The target is a CZB domain-containing protein from Campylobacter, possibly one domain of the full protein: MNFSDKFSNLISEARSTNANAVDIASEAFVSLAKLDHIAFKLNGYKEIFAKSNKALADHFSCRLGKWLAGTGKERFGQSRSFLNINEPHQNVHENMNSAIQIASTEDVANKAMQHKIAEKCKTAEIASLRLFEVFKTMIAESHQAQTQQTQA

The starting binder is a 92-residue minibinder: MEEEIEEIIKELEELNKILKKKKSKEALEVMKAAIKAALEALKILPSKKKLEFIEKLEKIIKSMKEIFKDEPKDEKLEMLEKKAKELKKKNQ

Folding the sequences together gives this model.
Amino acid sequence: MNFSDKFSNLISEARSTNANAVDIASEAFVSLAKLDHIAFKLNGYKEIFAKSNKALADHFSCRLGKWLAGTGKERFGQSRSFLNINEPHQNVHENMNSAIQIASTEDVANKAMQHKIAEKCKTAEIASLRLFEVFKTMIAESHQAQTQQTQA
Amino acid sequence: MEEEIEEIIKELEELNKILKKKKSKEALEVMKAAIKAALEALKILPSKKKLEFIEKLEKIIKSMKEIFKDEPKDEKLEMLEKKAKELKKKNQ
């Protein structure tokens, strides 16, 4: 049983016992997703340096991608920011993998090649910051919705 | 990247405070996964703050063990504490 299946089972069980516990677990998952993508970028830099031709995961197959299709959609699908996750998420994966591929096929002494790799890494880092900001906004929207429910 | 990890560790510290007020098995499982992911990232991270981050994660692990002390021993928490100690030794 992989983590995504285990996480989905745990969320279903929490709903039957404690709605607040589901909120905490879902917010912890966002922290987990951010850490996964930091590790993803670090592994990408390692593969660039090694000149490996080993592509990393695409954005659908990572833990965040699976969560967005399942329990993340159930928890945050009403958030205005939820749909804003996909583009920066995809850009992190695609730009890191593009940099890996360029590094594996080009002469490292070539300054034009070095510049291309640097631009891909820069784009991935900008996308990563955007992804994290979208998460921050999404969590804030979720908390605002809960406050309105409590007041009503 | 170092600043991002620092911010996320602060998030985990805050979530741990909430966990202390209201136990959640579901949050415990996700937080264990997050701590594992943080330790994996720190294995790779070239940072002077690596030891500081590991020590903060150790404190979170110990707090989680205390929160759930009346339940059966959590083998994954024990493994994470061991991994944190091993990583700390490698970076001293």
């Amino acid at each position: 049983m992989n983590f995504s299946d285990k996480f989905s089972n745990l969320i279903s069980e929490a709903r039957s016992t404690n709605a607040n516990a589901v909120d905490i677990a879902s917010e912890a998952f966002v922290s987990l997703a951010k850490l996964d993508h930091i590790a993803f970028k670090l592994n990408g830099y390692k593969e660039i340096f090694a000149k490996s031709n080993k592509a990393l995961a695409d954005h659908f197959s990572c833990r965040l991608g699976k969560w967005l299709a399942g329990t993340g959609k159930e928890r945050f699908g009403q958030s205005r920011s939820f749909l804003n996750i996909n583009e920066p998420h995809q850009n992190v994966h695609e730009n890191m993998n593009s940099a890996i591929q360029i590094a594996s096929t080009e002469d490292v002494a070539n300054k034009a090649m070095q510049h291309k790799i640097a631009e891909k890494c820069k784009t991935a880092e900008i996308a990563s910051l955007r992804l994290f900001e979208v998460f921050k906004t999404m969590i804030a929207e979720s908390h605002q919705a809960q406050t309105q429910q409590t007041q009503a | 990247m170092e600043e991002e990890i620092e911010e996320i560790i602060k998030e985990l510290e805050e979530l741990n405070k909430i966990l202390k007020k209201k136990k959640s098995k579901e949050a415990l499982e996700v937080m264990k996964a997050a701590i594992k992911a943080a330790l994996e990232a720190l294995k790779i991270l070239p940072s002077k703050k690596k030891l500081e981050f590991i020590e903060k994660l150790e404190k979170i692990i110990k707090s989680m063990k205390e929160i759930f002390k009346d339940e059966p021993k959590d083998e994954k928490l024990e493994m994470l504490e061991k991994k944190a100690k091993e990583l700390k030794k490698k970076n001293q």

The site is a helical surface, where the target's Ile24, Ala25, Ala28, Phe29, Leu32, Leu35, Ile38 and Leu42 form a nonpolar strip bordered by Glu27, Ser31, Lys34 and Lys41. The binder lays its first two helices along it. All structures and binding outcomes here are computed, not measured. Each mutant is compared with the parent, meaning the best design so far.

The Ile5Val mutant is predicted to associate with the target far less readily than the parent. The binder's Ile5, in helix 1, rests on target Ile38, whereas valine only grazes target Leu42 in a changed pose. One lost carbon may be enough to loosen this end of the helix.

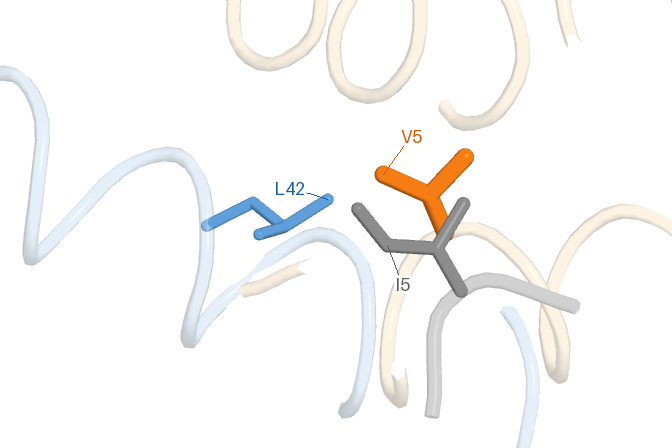
Ile5Val near target Leu42, with the old binder laid onto the new pose, the old side chain gray, the new one orange and target residues blue. In every panel, a dashed line is a polar contact in that particular model; some don't hold up in repeat predictions, and the text doesn't count them.

Glu26Lys + Ala27Thr + Val30Thr looks like a much worse binder in the prediction. These helix 2 positions originally cover the target's Ile24, Ala25, Ala28 and Phe29. The lysine finds no lasting partner, the threonines move to target Leu32 and Leu35, and binder Glu4 loses its salt bridge to target Lys41. Added polarity may suit this patch poorly, though no single substitution can be blamed.

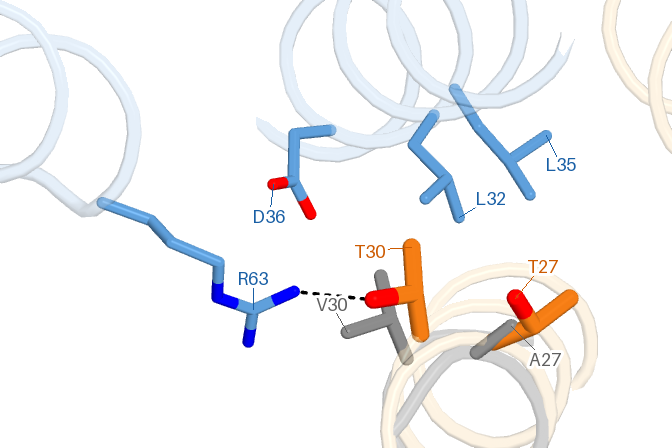
Val30Thr and Ala27Thr with target Leu32, Leu35, Asp36 and Arg63, the old binder laid onto the new pose.

Predicted binding after Glu11Asp is worse than the parent's. Glutamate here in helix 1 forms a salt bridge with target Lys34 and a hydrogen bond with target Ser31. Aspartate keeps only the bridge, and binder Ile8 also leaves that serine. The longer acid's reach probably matters.

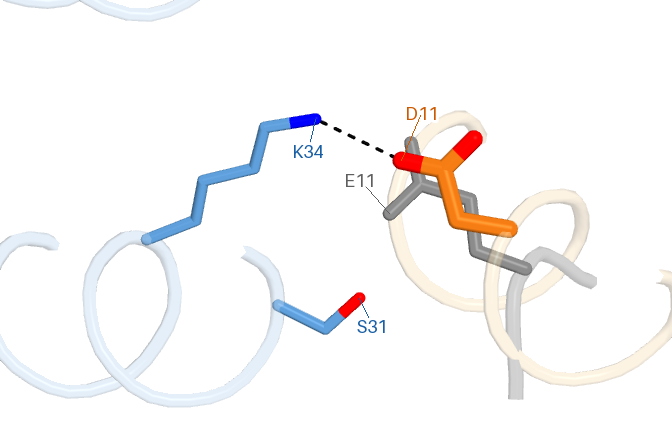
Glu11Asp with target Ser31 and Lys34.

If Leu15Ala is made, the binder is expected to bind about equally well. The helix 1 leucine lies against target Glu27 and Ala28, and alanine keeps no consistent contact, so that packing seems to contribute little.

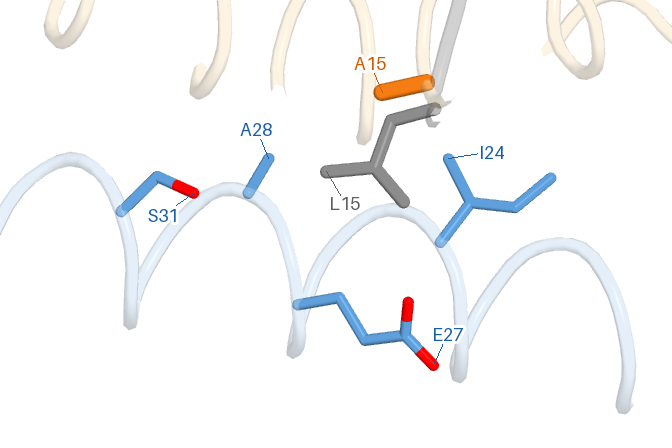
Leu15Ala with target Ile24, Glu27, Ala28 and Ser31.

With Glu4Lys, the binder is predicted to bind far less avidly. Its Glu4 pairs with target Lys41 and touches target Phe132. In a different pose, the lysine bridges to target Glu125 and lies against target Ile38, Leu42 and Tyr45, but it also sits near Lys41. Turning that attraction into repulsion is the likely cost.

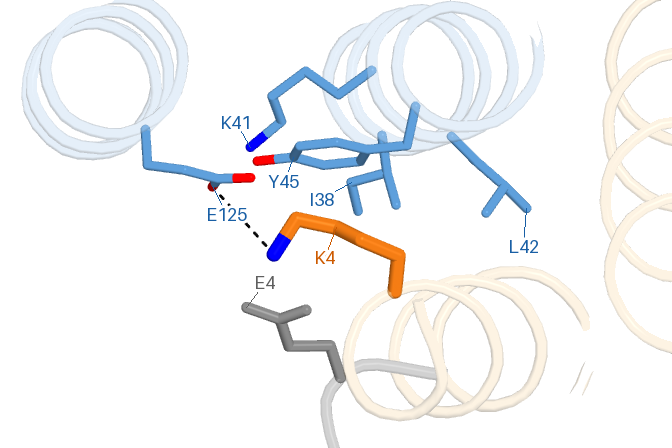
Glu4Lys with target Ile38, Lys41, Leu42, Tyr45 and Glu125, the old binder laid onto the new pose.

The Lys22Thr + Ala33Gln + Leu45Ile mutant associates far less readily in the model. In the parent, Ala33 in helix 2 sits on target Leu32, while the loop residues Lys22 and Leu45 only brush the target. The mutant has no reliable placement, so its contacts cannot reveal the cause.

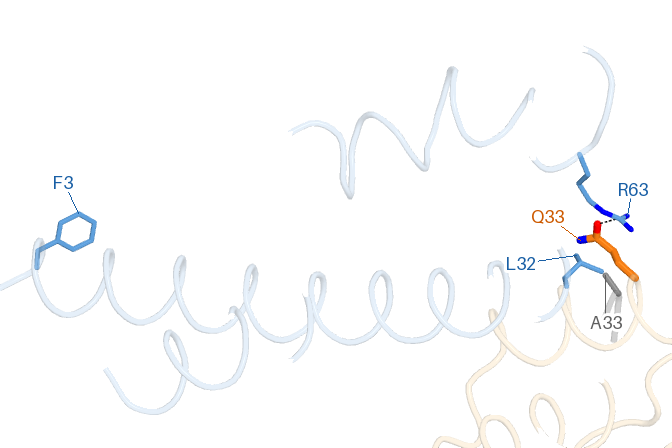
Ala33Gln with target Phe3, Leu32 and Arg63.

Ile5Asn also looks like a far worse binder computationally, and no dependable pose emerges. A polar amide replaces the hydrocarbon that met target Ile38. Together with the valine result, this suggests that the position needs both isoleucine's size and its nonpolar character.

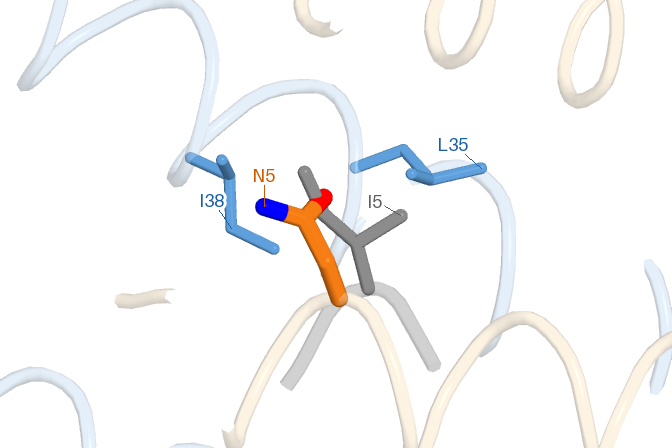
Ile5Asn with target Leu35 and Ile38.

Modelled binding after Ala33Lys is better than the parent's. Both side chains touch target Leu32, so the contacts do not explain the gain, although lysine's long hydrocarbon stem could cover that leucine more fully. This mutant becomes the parent.

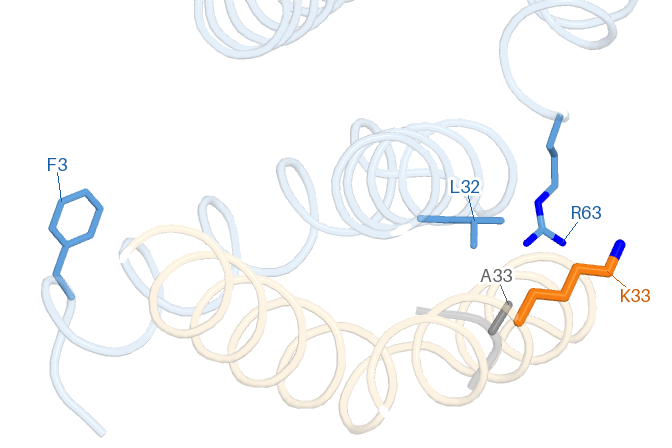
Ala33Lys with target Phe3, Leu32 and Arg63.

If Leu15Phe + Met31Gln + Lys33Met is made, the binder is predicted to bind about as well, but in another pose. Binder positions 15 and 31 leave the area of target Ala28 for target Phe49, and position 33 trades target Leu32 for Tyr45, Ala118, Cys121 and Lys122. The tie therefore says little about the original site, and the parent stays.

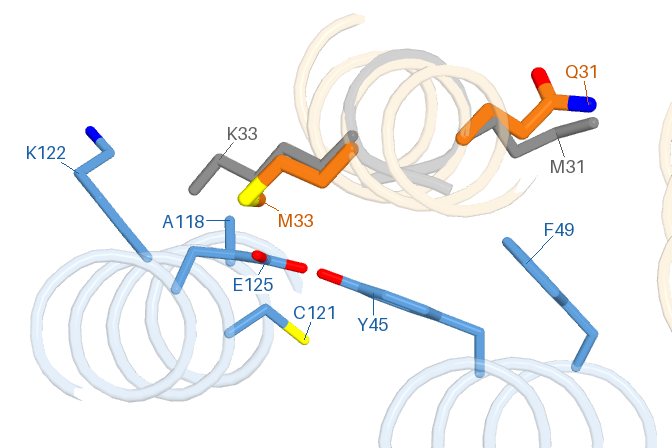
Lys33Met and Met31Gln with target Tyr45, Phe49, Ala118, Cys121, Lys122 and Glu125, the old binder laid onto the new pose.

With Met1Asn + Leu12Gln + Ser24Asn, the binder is expected to bind far less avidly. Its terminal Met1 nestles among target Ile38, Lys41, Leu42 and Tyr45, where asparagine offers only a hydrogen bond to the lysine. Binder Gln12 gains a hydrogen bond to target Ser31, and loop position 24 slips off target Ala21. Losing the methionine's packing is a plausible cause, though it is not tested alone.

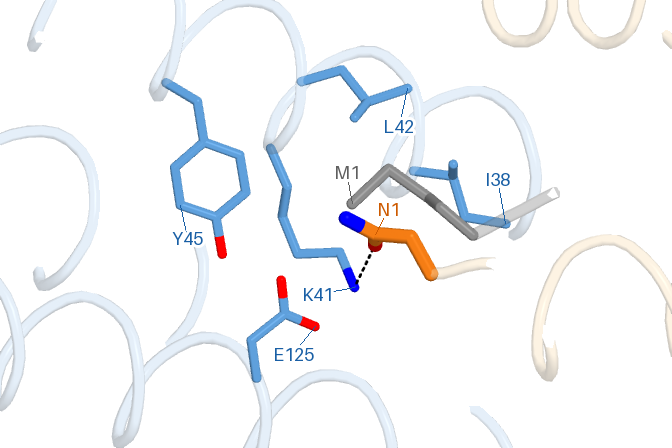
Met1Asn with target Ile38, Lys41, Leu42, Tyr45 and Glu125.

The Glu26Pro mutant is predicted to associate about as readily as the parent. Contact with target Ala25 becomes glancing, while binder Ser24 gains a hydrogen bond to the backbone of target Ala21. Proline is often tolerated near the start of a helix, which may apply here.

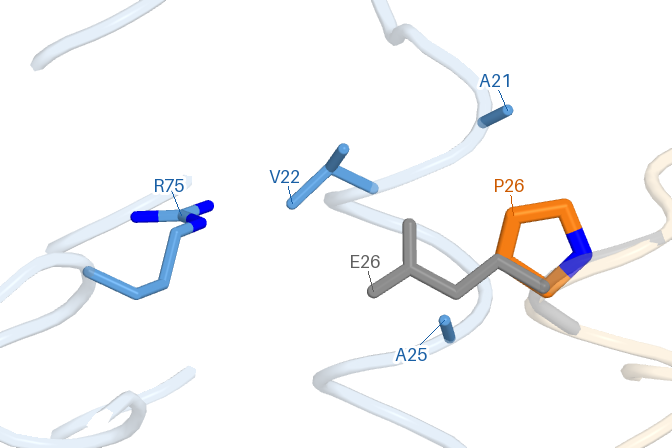
Glu26Pro with target Ala21, Val22, Ala25 and Arg75.

Ala37Glu looks neither better nor worse in the model. The helix 2 alanine only skims target Leu32, Leu35 and Asp36. Glutamate brings a like charge near that aspartate, apparently at little net cost, perhaps because the position is peripheral.

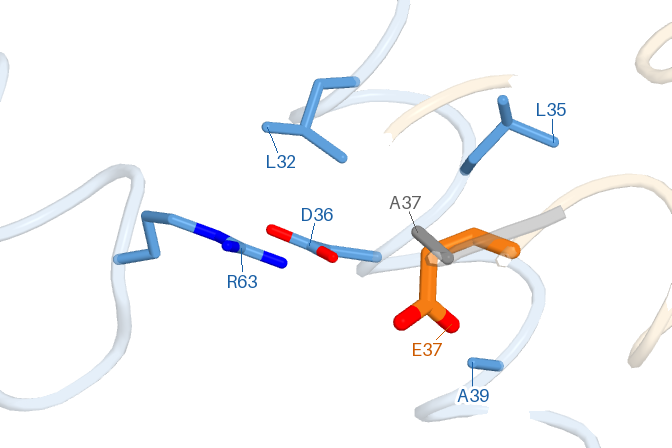
Ala37Glu with target Leu32, Leu35, Asp36, Ala39 and Arg63.

Predicted binding after Ile8Val + Ile18Lys + Val30Tyr is better than the parent's. In helix 1, Val8 retains the target's Ser31, Lys34 and Leu35 and adds Phe132, while Lys18 stays on target Ile24 and gains a salt bridge to target Glu27. In helix 2, Tyr30 extends coverage of target Ala28 and Phe29 to Ala25. Binder Glu4 also gains a hydrogen bond to target Ser128. Closer packing and charge pairing could both help, but the credit cannot be divided. All three substitutions are carried forward.

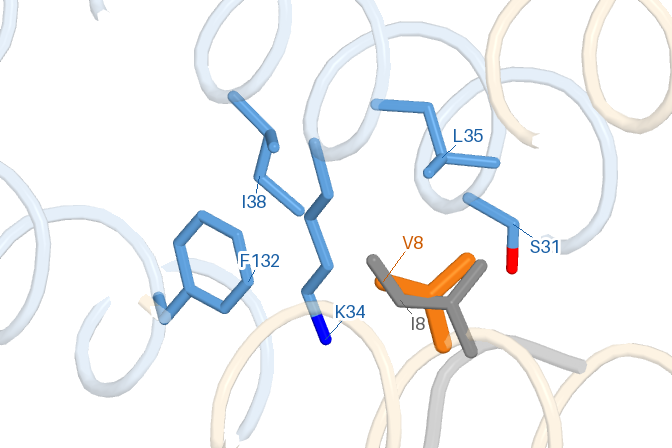
Ile8Val with target Ser31, Lys34, Leu35, Ile38 and Phe132.

If Ile44Phe is made, the binder should bind about equally well, according to the model. Isoleucine at the end of helix 2 touches target Leu42, while phenylalanine finds no regular partner. This contact appears dispensable.

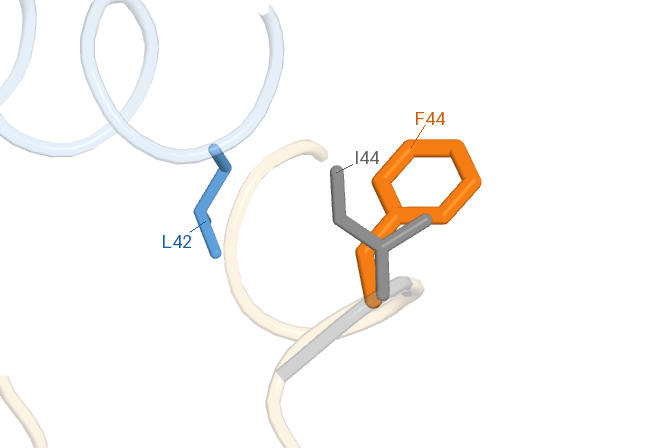
Ile44Phe with target Leu42.

With Met1Glu + Leu15Gln + Ala38Glu, the binder is predicted to bind far less avidly. Its Glu1 bridges to target Lys41 and keeps target Leu42, but gives up target Ile38 and Tyr45 and approaches the like-charged target Glu125. Binder Gln15 adds hydrogen bonds to target Ser31 and the Glu27 backbone, while binder Glu38 puts a charge against target Leu35. The new polar bonds seem not to repay the loss of nonpolar fit.

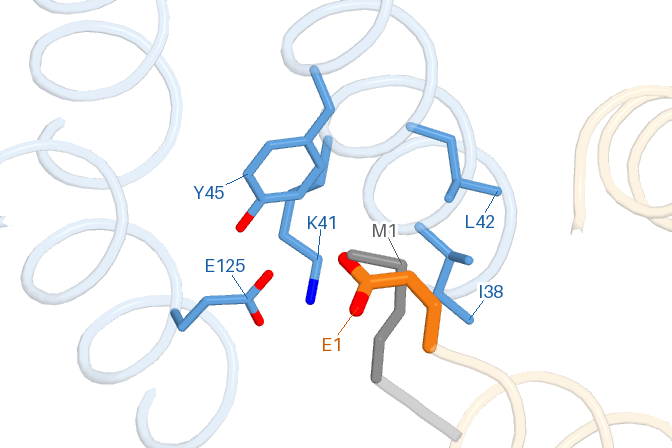
Met1Glu with target Ile38, Lys41, Leu42, Tyr45 and Glu125.

The Lys22Arg + Ala34Gln + Ala37Phe mutant associates far less readily in the prediction. Binder position 22 loses its hydrogen bond to the backbone of target Thr17. Binder Gln34 spreads from target Leu32 to Ala28, Ser31 and Leu35, and binder Phe37 meets both leucines and target Arg63. Yet binder Val8 and Ala27 lose contacts, suggesting that the added bulk disturbs how the helices sit.

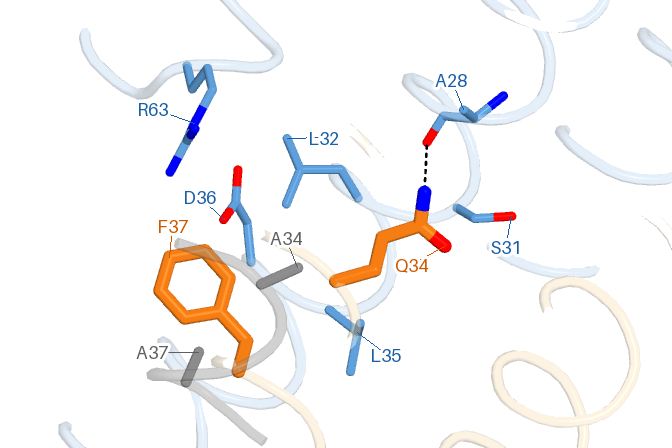
Ala34Gln and Ala37Phe with target Ala28, Ser31, Leu32, Leu35, Asp36 and Arg63.

Val8Ile + Ser24Asp + Ala27Leu looks like a worse binder in the model. The restored Ile8 lacks the contact with target Phe132, Asp24 loses the serine's light touch on the target, and Leu27 keeps target Ile24 but not Ala25. Binder Glu4 also leaves target Ile38, Ser128 and Leu129. Smaller residues may fit more closely, though this combination does not isolate any one.

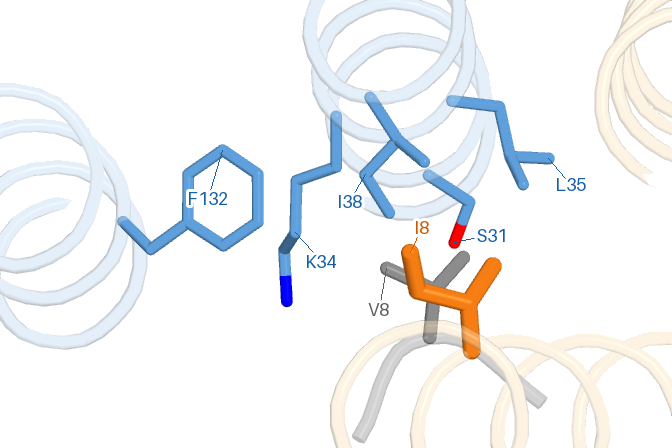
Val8Ile with target Ser31, Lys34, Leu35, Ile38 and Phe132.

The best design overall carries Ile8Val + Ile18Lys + Val30Tyr + Ala33Lys, has a confidently modelled interface, and is predicted to bind better than the start: MEEEIEEVIKELEELNKKLKKKKSKEALEYMKKAIKAALEALKILPSKKKLEFIEKLEKIIKSMKEIFKDEPKDEKLEMLEKKAKELKKKNQ

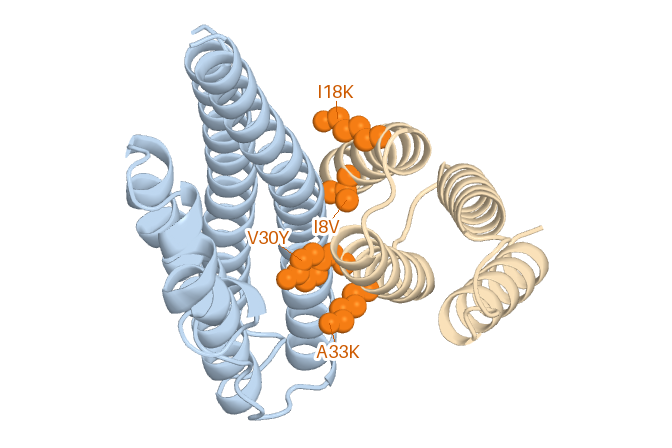
The final complex, with the target pale blue, the binder pale orange and the side chains that differ from the start as orange spheres.

The predictions favor a binder that covers the target's nonpolar strip and pairs with the charges beside it. The clearest preferences are isoleucine at binder position 5 against target Ile38, glutamate at 4 for target Lys41, glutamate at 11 for target Ser31 and Lys34, and lysine over alanine at 33 on target Leu32. Val8, Lys18 and Tyr30 are favored as a set. With less certainty, since they change only in combinations, the binder does best with methionine at 1 and alanines at 27, 34 and 38. Its positions 15, 26, 37 and 44 each tolerate a change. The predictions argue against shortening positions 5 or 11, reversing the charge at 4, and trading snug nonpolar packing for polar or bulky groups, even when those add contacts.